The surface this binder covers is made of two helices, rich in leucine and alanine, and the strand that runs beside them, with charged residues around the border. It belongs to a bacterial toxin, and the binder is a nanobody. All the structures and binding effects described here are predicted by computer, and none has been measured.

The target's sequence is: MSRADFTVVLSELAALDLADILQYTLEQWGERQMNLYAAKLNRGVRQLAANPQLGKPREDWFPGCRCFPVEHHLALYAVVEHEVRIARFFHERVDVPRHLP

The starting nanobody's sequence is: DVQLVESGGGLVQPGGSLRLSCAASGRPLRFFAVGWFRQAPGKAREFVVAIDGNGKTHDAVSLEGRFTISRDNAKNTVYLQINSLRPEDTAVYYCASLVLWFVDSVSSERQYNYWGQGTLVTVSS

Backbone model:
């Protein structure tokens, strides 16, 4: 029996970020490309569930923050207990400190 | 934000059928997996069935295929068809949604970001 993956939990803002990303992709490139991109994002999140230490520490952004590139986006997350808590998804070109609370 | 509203609950006799609806507003459900959960009086809320973003369905094994989920993205609505109703199916039924879906996570209520208020199904003779 393999060691259980970490549970991935999305903040409400992260869930809205993902919905916005998928809507934008649908509008720009259509349903097929949106589905392909969603699958890629999903695989990236699975990587974090399996190995939460993949992301680079960014304590300067918020306590416990790690960031992990998934396709053209960054997942900002923290590891708490046995959970990967994703706070946000930002586009890779975003100046992150300008968009944090 | 996403709002979910269940409907279609009511009183039915054993052996009967019901169709529950989960209507969404705020965002298109096409970006979400949608699950149905239920809570009988005095019991924990339990997973019933889900349909993921790829259209694949996931059932709780104990329900013996009596529950069928479908989605209509044009109406932004998900349906739960319940057949061969039994008294133990009496519960408040909730629909819930989550944006990013892992096949292994659609049965865990902790993964769902948005929840409806529930609709009561009562099965009695």

Residues are numbered sequentially along each chain, without an antibody numbering scheme. Every substitution is in the nanobody, and each variant is compared with its parent, the best design up to that point.

Is the target predicted to be bound less tightly after R30Y, Q111Y, N113R and Y114R together? In CDR1, R30 rests on the target's L26 and forms a salt bridge with E31. In CDR3, Q111 and N113 hydrogen-bond to the target backbone at V8 and L10, N113 also touches A15, and Y114 grazes the first helix.

No, about equally tightly in the prediction, so the parent stays. Y30 packs on the target's L26, E31 and M34, and Y111 on T7. R113 keeps the L10 bond, and both new arginines pair with the target's E12. These gains may offset the lost E31 bridge and V8 bond, but the individual effects cannot be separated.

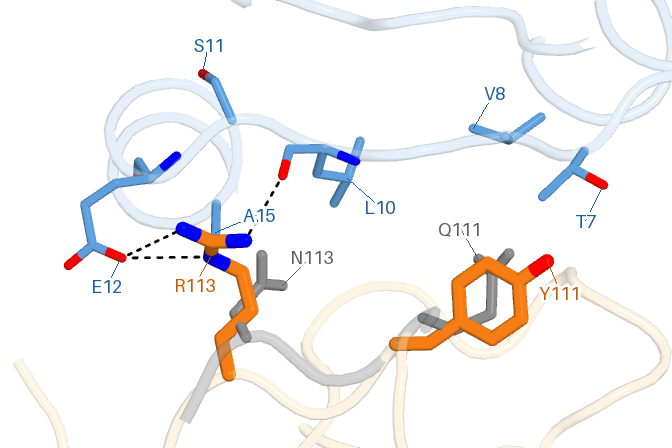
N113R and Q111Y near the target's T7, V8, L10 and E12, with old side chains gray, new ones orange and target residues blue. These views use one predicted model apiece and draw its polar contacts as dashes; the description keeps to bonds found in a majority of the models.

True or false: with L100I, the binder is no longer expected to hold the target as well as the parent does. L100, in CDR3, packs against the target's L18.

False; it is predicted to bind about as well, and L100 is retained. Isoleucine meets the same L18, so an equally large hydrophobic side chain seems to serve despite its different branching.

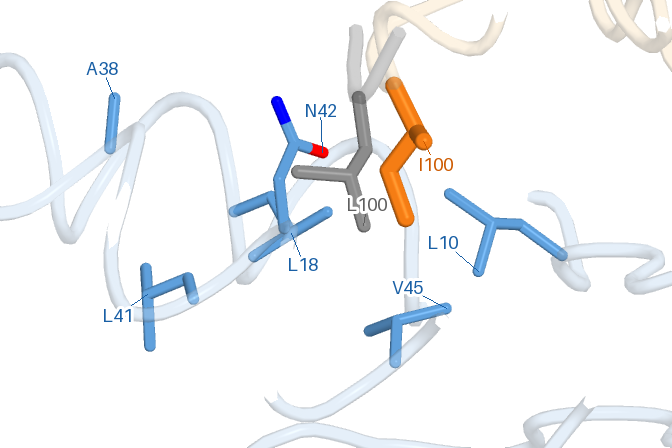
L100I beside the target's L10, L18, L41 and V45.

In which direction does R110W push predicted binding? R110, in CDR3, lies on the target's V9 and forms a salt bridge with E83, though the like-charged R85 is close.

Downward, by the prediction, and the variant is dropped. Tryptophan only brushes the target's T7, while the binder's F102 leaves V45 for A38 and A39. The salt bridge and V9 packing are probably worth more than any relief from R85.

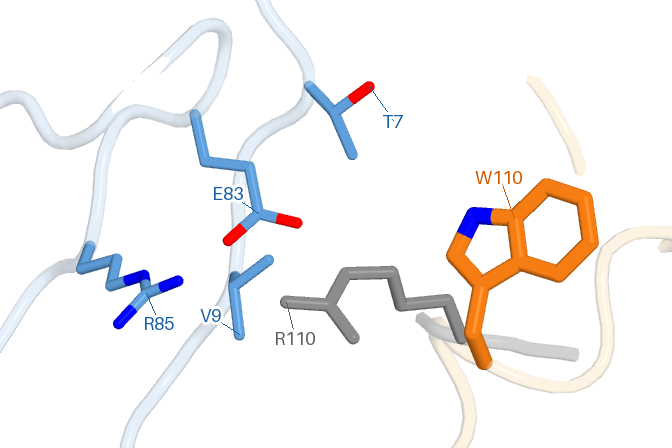
R110W with the target's T7, V9, E83 and R85.

What's the computed binding verdict on G53Q? This CDR2 glycine makes no lasting contact with the target.

Indifferent: no real change is predicted, and the parent stands. Glutamine finds no steady partner either, which suggests spare room here.

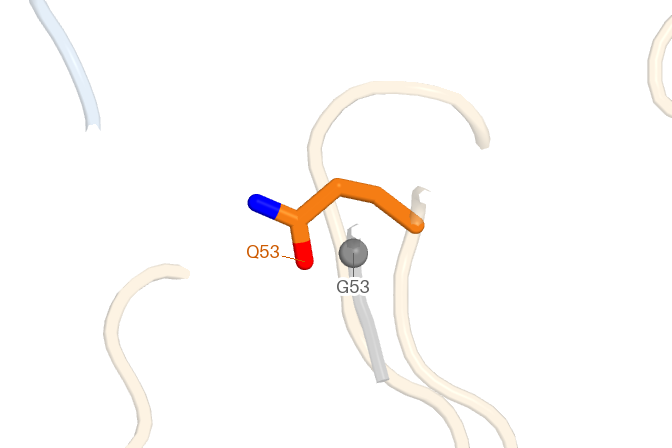
G53Q, with no target residue near enough to be drawn.

Is the variant with R30H, L100H, F102V and R110N predicted to be a stronger binder than the parent? The two arginines bridge to the target's E31 and E83, L100 touches L18, and F102 in CDR3 sits against V8, N42 and V45.

No, it is predicted to be far weaker and is discarded. No reliable binding arrangement emerges. Giving up two salt bridges while making one hydrophobic residue polar and another smaller is plausibly too much, though no single substitution can be blamed.

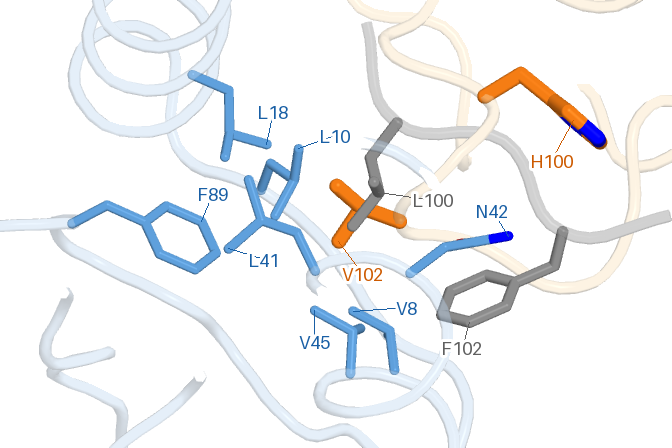
F102V and L100H laid onto the parent's pose, near the target's V8, L18, N42 and V45.

True or false: the V99D variant is modelled as binding less tightly than the parent. V99, in CDR3, packs on A15 and L18 of the target's first helix.

True, far less tightly in the prediction, so valine stays. The model cannot place this variant with confidence. A carboxylate pressed against alanine and leucine would likely shed its water without gaining a polar partner.

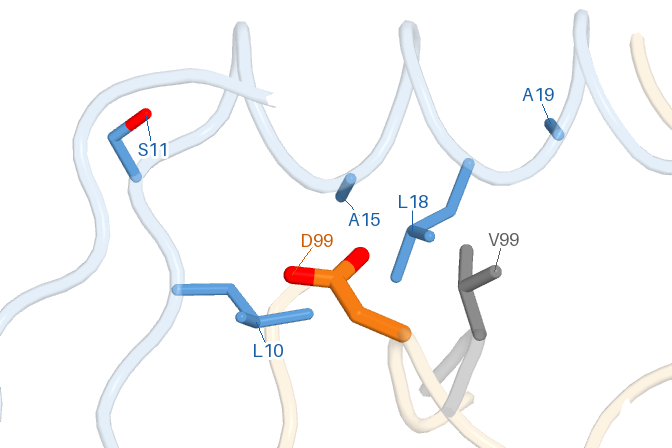
V99D laid onto the parent's pose, near the target's L10, A15 and L18.

Is the target expected to be bound less tightly after W101Q? This CDR3 tryptophan hydrogen-bonds through its backbone to the target's N42.

No, the computed binding is much the same, and the parent is kept. Q101 makes the same bond. Since the main chain supplies it, the large ring appears dispensable.

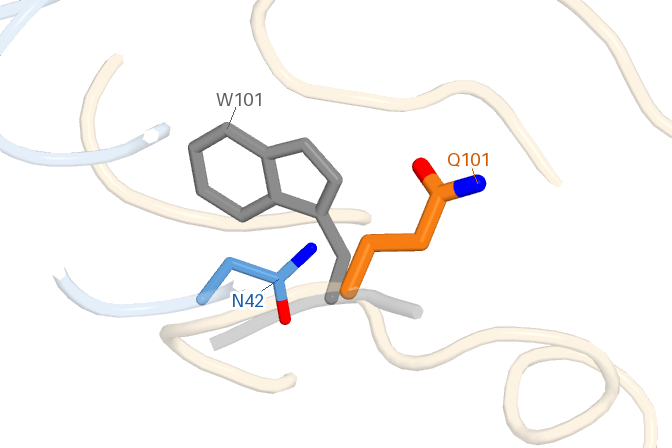
W101Q next to the target's N42.

True or false: with V99T, L100V, F102I and Y114K, the binder is no longer predicted to bind as well as the parent. The first three positions cover the target's V8, A15, L18, N42 and V45, while Y114 only skims E12, A15 and L16.

True, it is expected to bind less well, and none of the four is adopted. Its placement on the target is uncertain. Smaller side chains at 100 and 102 and a hydroxyl at 99 may loosen the hydrophobic contact, but their shares are unknown.

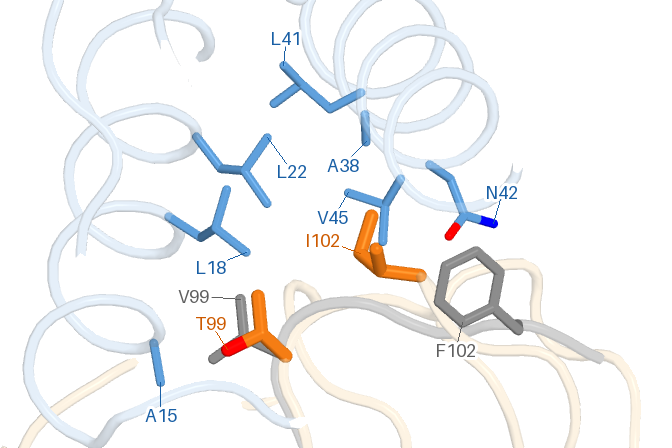
F102I and V99T laid onto the parent's pose, near the target's A15, L18, N42 and V45.

In which direction does Q111F push computed binding? Q111 hydrogen-bonds to the backbone of V8 in the target's strand.

Downward, according to the model, so the parent remains. Phenylalanine packs on the target's T7 and V8 without that bond, and the binder's F32 now reaches A19. A bulky ring may fit poorly against the strand; tyrosine here came with other substitutions that could have masked a cost.

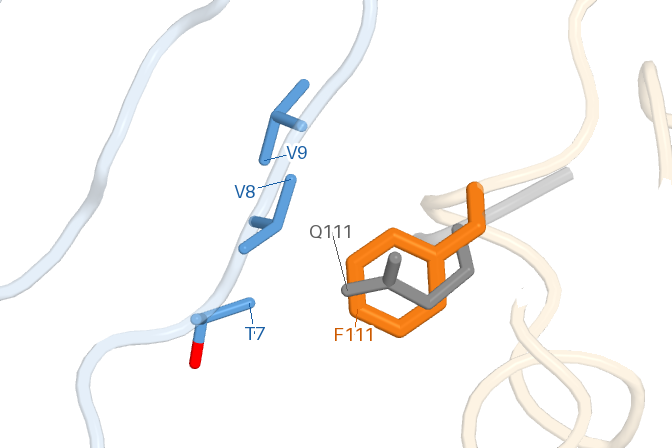
Q111F along the target's T7, V8 and V9.

What's the modelled binding verdict on W101Y? The tryptophan's link to the target is again its backbone bond to N42.

Indifferent: predicted binding hardly moves, and W101 stays. Tyrosine preserves the bond just as glutamine does, supporting the idea that this position works through its main chain.

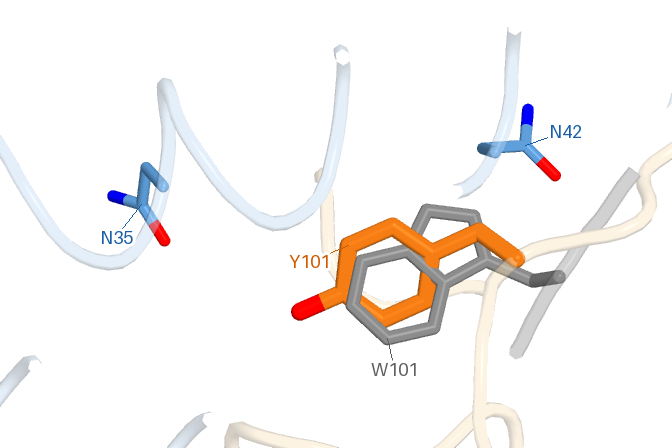
W101Y near the target's N35 and N42.

Is the R27G variant expected to be a stronger binder than the parent? R27, in CDR1, lies against the target's L16 and forms a salt bridge with D20.

No, it is predicted to be weaker and is set aside. The model settles on no trustworthy complex. Glycine can supply neither the charge nor the packing, and it may also make the loop floppier.

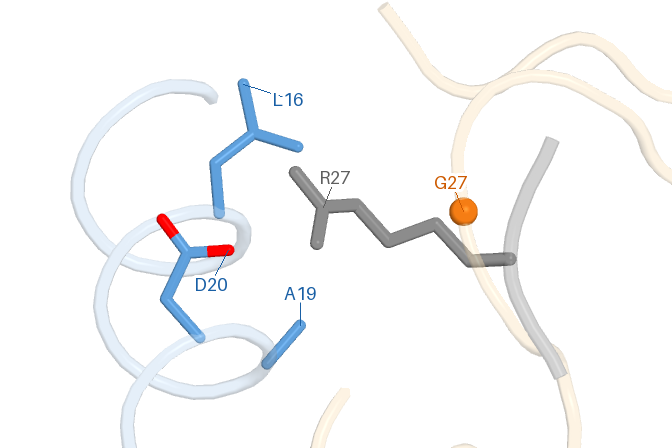
R27G facing the target's L16, A19 and D20.

True or false: the V99R variant is computed to bind less tightly than the parent. The valine being replaced sits on the target's A15 and L18.

True, and the predicted loss is large, so V99 is kept. Once more the docking is unresolved. With both charges faring badly, the likely problem is putting any charge on this nonpolar patch.

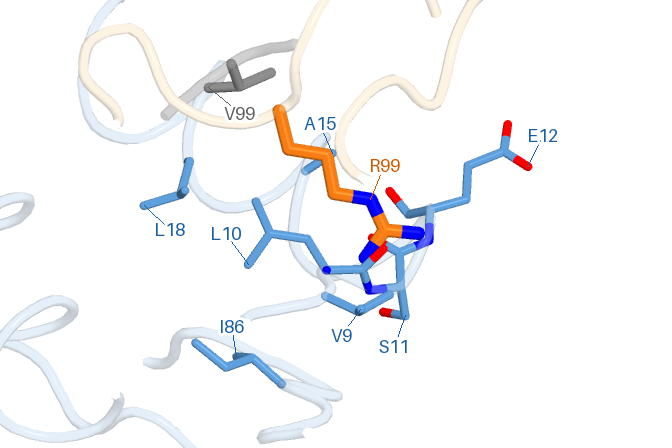
V99R laid onto the parent's pose, near the target's L10, E12, A15 and L18.

Is the target predicted to be bound less tightly after N113G? N113 hydrogen-bonds to the target's L10 backbone and packs on A15.

Yes, less tightly in the model, and the parent is unchanged. No dependable pose is found. Arginine kept the L10 bond in an earlier variant, so asparagine itself may not be essential, but glycine probably offers too little contact and too much flexibility.

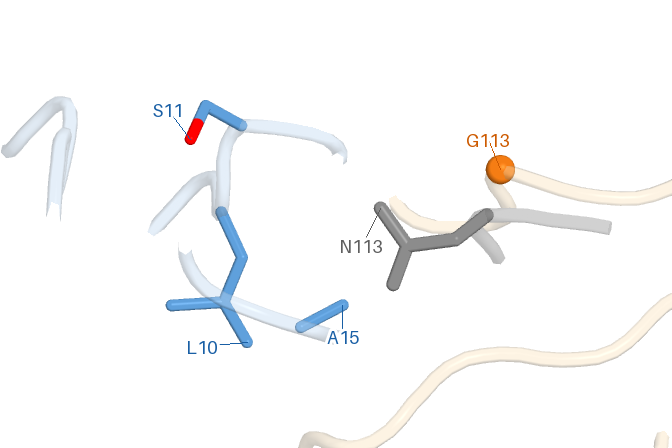
N113G beside the target's L10, S11 and A15.

True or false: with F31N, the binder is no longer expected to bind as well as the parent. F31, in CDR1, nestles among the target's L22, Q23, L26 and M34.

True, its predicted binding is poorer, so phenylalanine stays. N31 still touches the target's M34 and hydrogen-bonds to N35, and the binder's R30 adds packing on E31 and M34. That apparently cannot replace a ring spanning both helices.

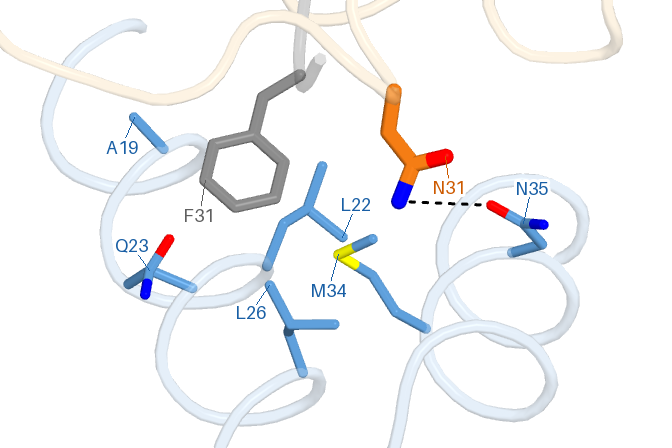
F31N among the target's L22, Q23, L26, M34 and N35.

In which direction does F32Y push modelled binding? F32, also in CDR1, has no consistent contact with the target.

Upward, by a large predicted margin, and this variant becomes the parent. Y32 only grazes the target's A19, so the contacts do not explain the gain. The added hydroxyl might steady the binder's own loops, but that is conjecture.

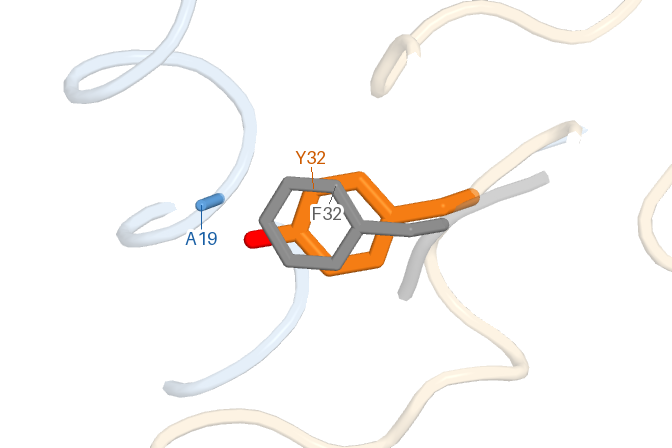
F32Y near the target's A19.

What's the computed binding verdict on V99Q? In the new parent, V99 still rests on the target's A15 and L18.

Unfavorable: much weaker binding is predicted, and the variant is rejected. Its position on the target is left in doubt. Glutamine is uncharged, so the patch seems to disfavor polar side chains more generally.

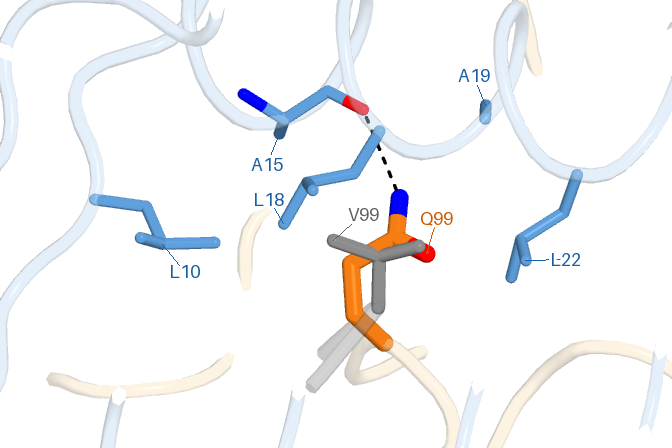
V99Q near the target's L10, A15, L18 and L22.

Is the F102Y variant modelled as a stronger binder than the parent? F102 now packs on the target's N42, V45 and R46, and its backbone hydrogen-bonds to N42.

No, the two are about equivalent in the prediction, so F102 is retained. Tyrosine hydrogen-bonds to the target's V8 backbone and packs on V8, V45, R46 and A49. The N42 contacts disappear, as does a salt bridge from the binder's D104 to R46, so gains and losses may cancel.

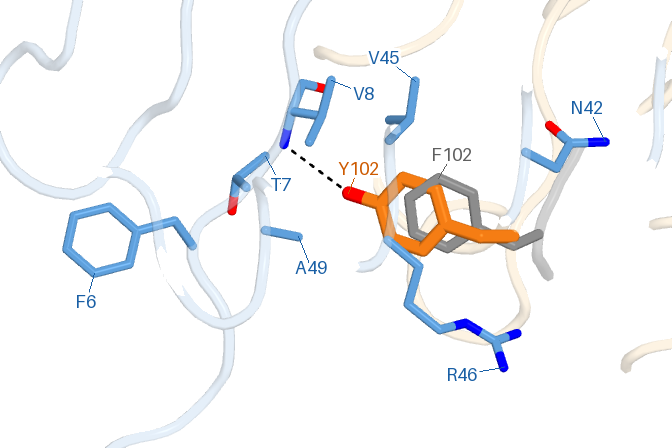
F102Y among the target's V8, N42, V45, R46 and A49.

True or false: the Q111V variant is expected to bind less tightly than the parent. Here Q111 packs on the target's T7 and hydrogen-bonds to the V8 backbone.

False; it is predicted to bind more tightly and takes over as the parent, carrying Y32 with it. Valine makes only light contact with the target's T7 and V8, but the binder's L100 gains packing on L41, and F102 on V8. The hydrogen bond is evidently expendable. A compact side chain may let CDR3 settle in a way that phenylalanine, tried in the earlier parent, does not.

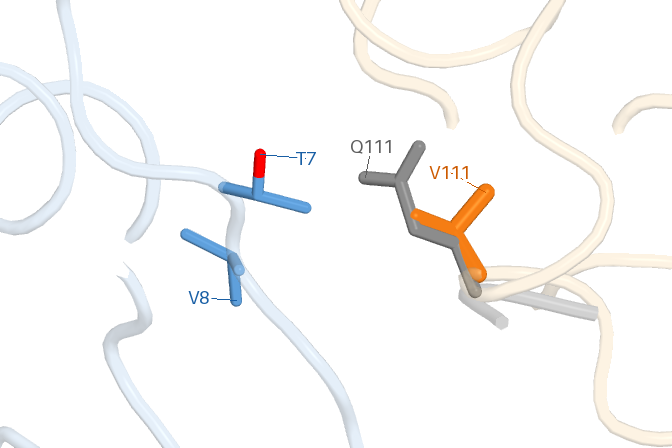
Q111V beside the target's T7 and V8.

Is the target expected to be bound less tightly after G53R, V99L, S105Q and S108N together? V99 packs on the target's A15 and L18, while G53 and the two CDR3 serines have no regular contacts.

No, more tightly by the prediction, and all four are carried forward. L99 adds the target's L10 to the valine's contacts. Q105 hydrogen-bonds to the target backbone at F6 and V8 and packs on T7, while R53 brushes the second helix and N108 skims T7. The binder's L100 trades L41 for L10 and V45, and R27 loses a bond to the A19 backbone. Fuller hydrophobic packing and the new strand bonds are plausible causes, but neither is tested alone.

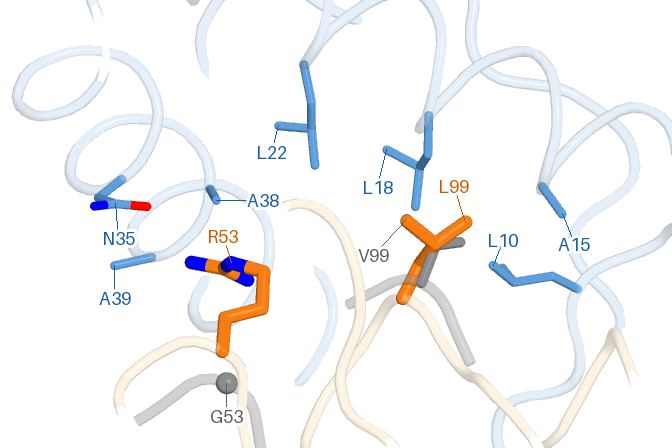
V99L and G53R with the target's L10, A15, L18, N35, A38 and A39.

The best design overall combines F32Y, G53R, V99L, S105Q, S108N and Q111V. It is predicted to bind far better than the starting nanobody, with a confidently modelled interface.

Its sequence is: DVQLVESGGGLVQPGGSLRLSCAASGRPLRFYAVGWFRQAPGKAREFVVAIDRNGKTHDAVSLEGRFTISRDNAKNTVYLQINSLRPEDTAVYYCASLLLWFVDQVSNERVYNYWGQGTLVTVSS

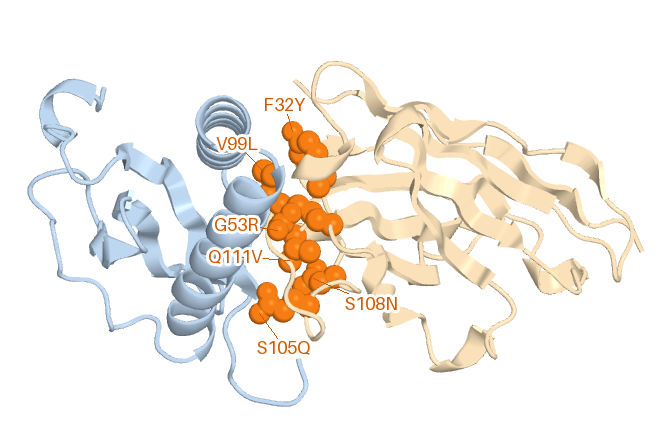
The whole final complex, with the target pale blue, the binder pale orange and the side chains that differ from the start shown as orange spheres.

What does this target want from a binder? The predictions favor a hydrophobic core, with leucines at binder positions 99 and 100 covering the target's L10, A15 and L18. Valine at 99 and isoleucine at 100 also serve in earlier designs. Aromatic rings flank this core: F31 against the target's L22, L26 and M34, and phenylalanine or tyrosine at 102 against V8 and V45.

Around the edge, the predictions favor arginines at 27 and 110, facing the target's D20 and E83, and polar residues that reach the strand's backbone, as N113 and Q105 do. The support for Q105 comes only from a combined variant, as does the hint that R30 can give up its bridge to E31. Tyrosine at 32 and compact valine at 111 each improve predicted binding while hardly touching the target, and position 101 accepts quite different side chains.

Above all, the predictions argue against aspartate, arginine or glutamine at 99, and probably other strongly polar residues there. They also disfavor a small polar residue at 31, glycine at 27 or 113, tryptophan at 110 and phenylalanine at 111.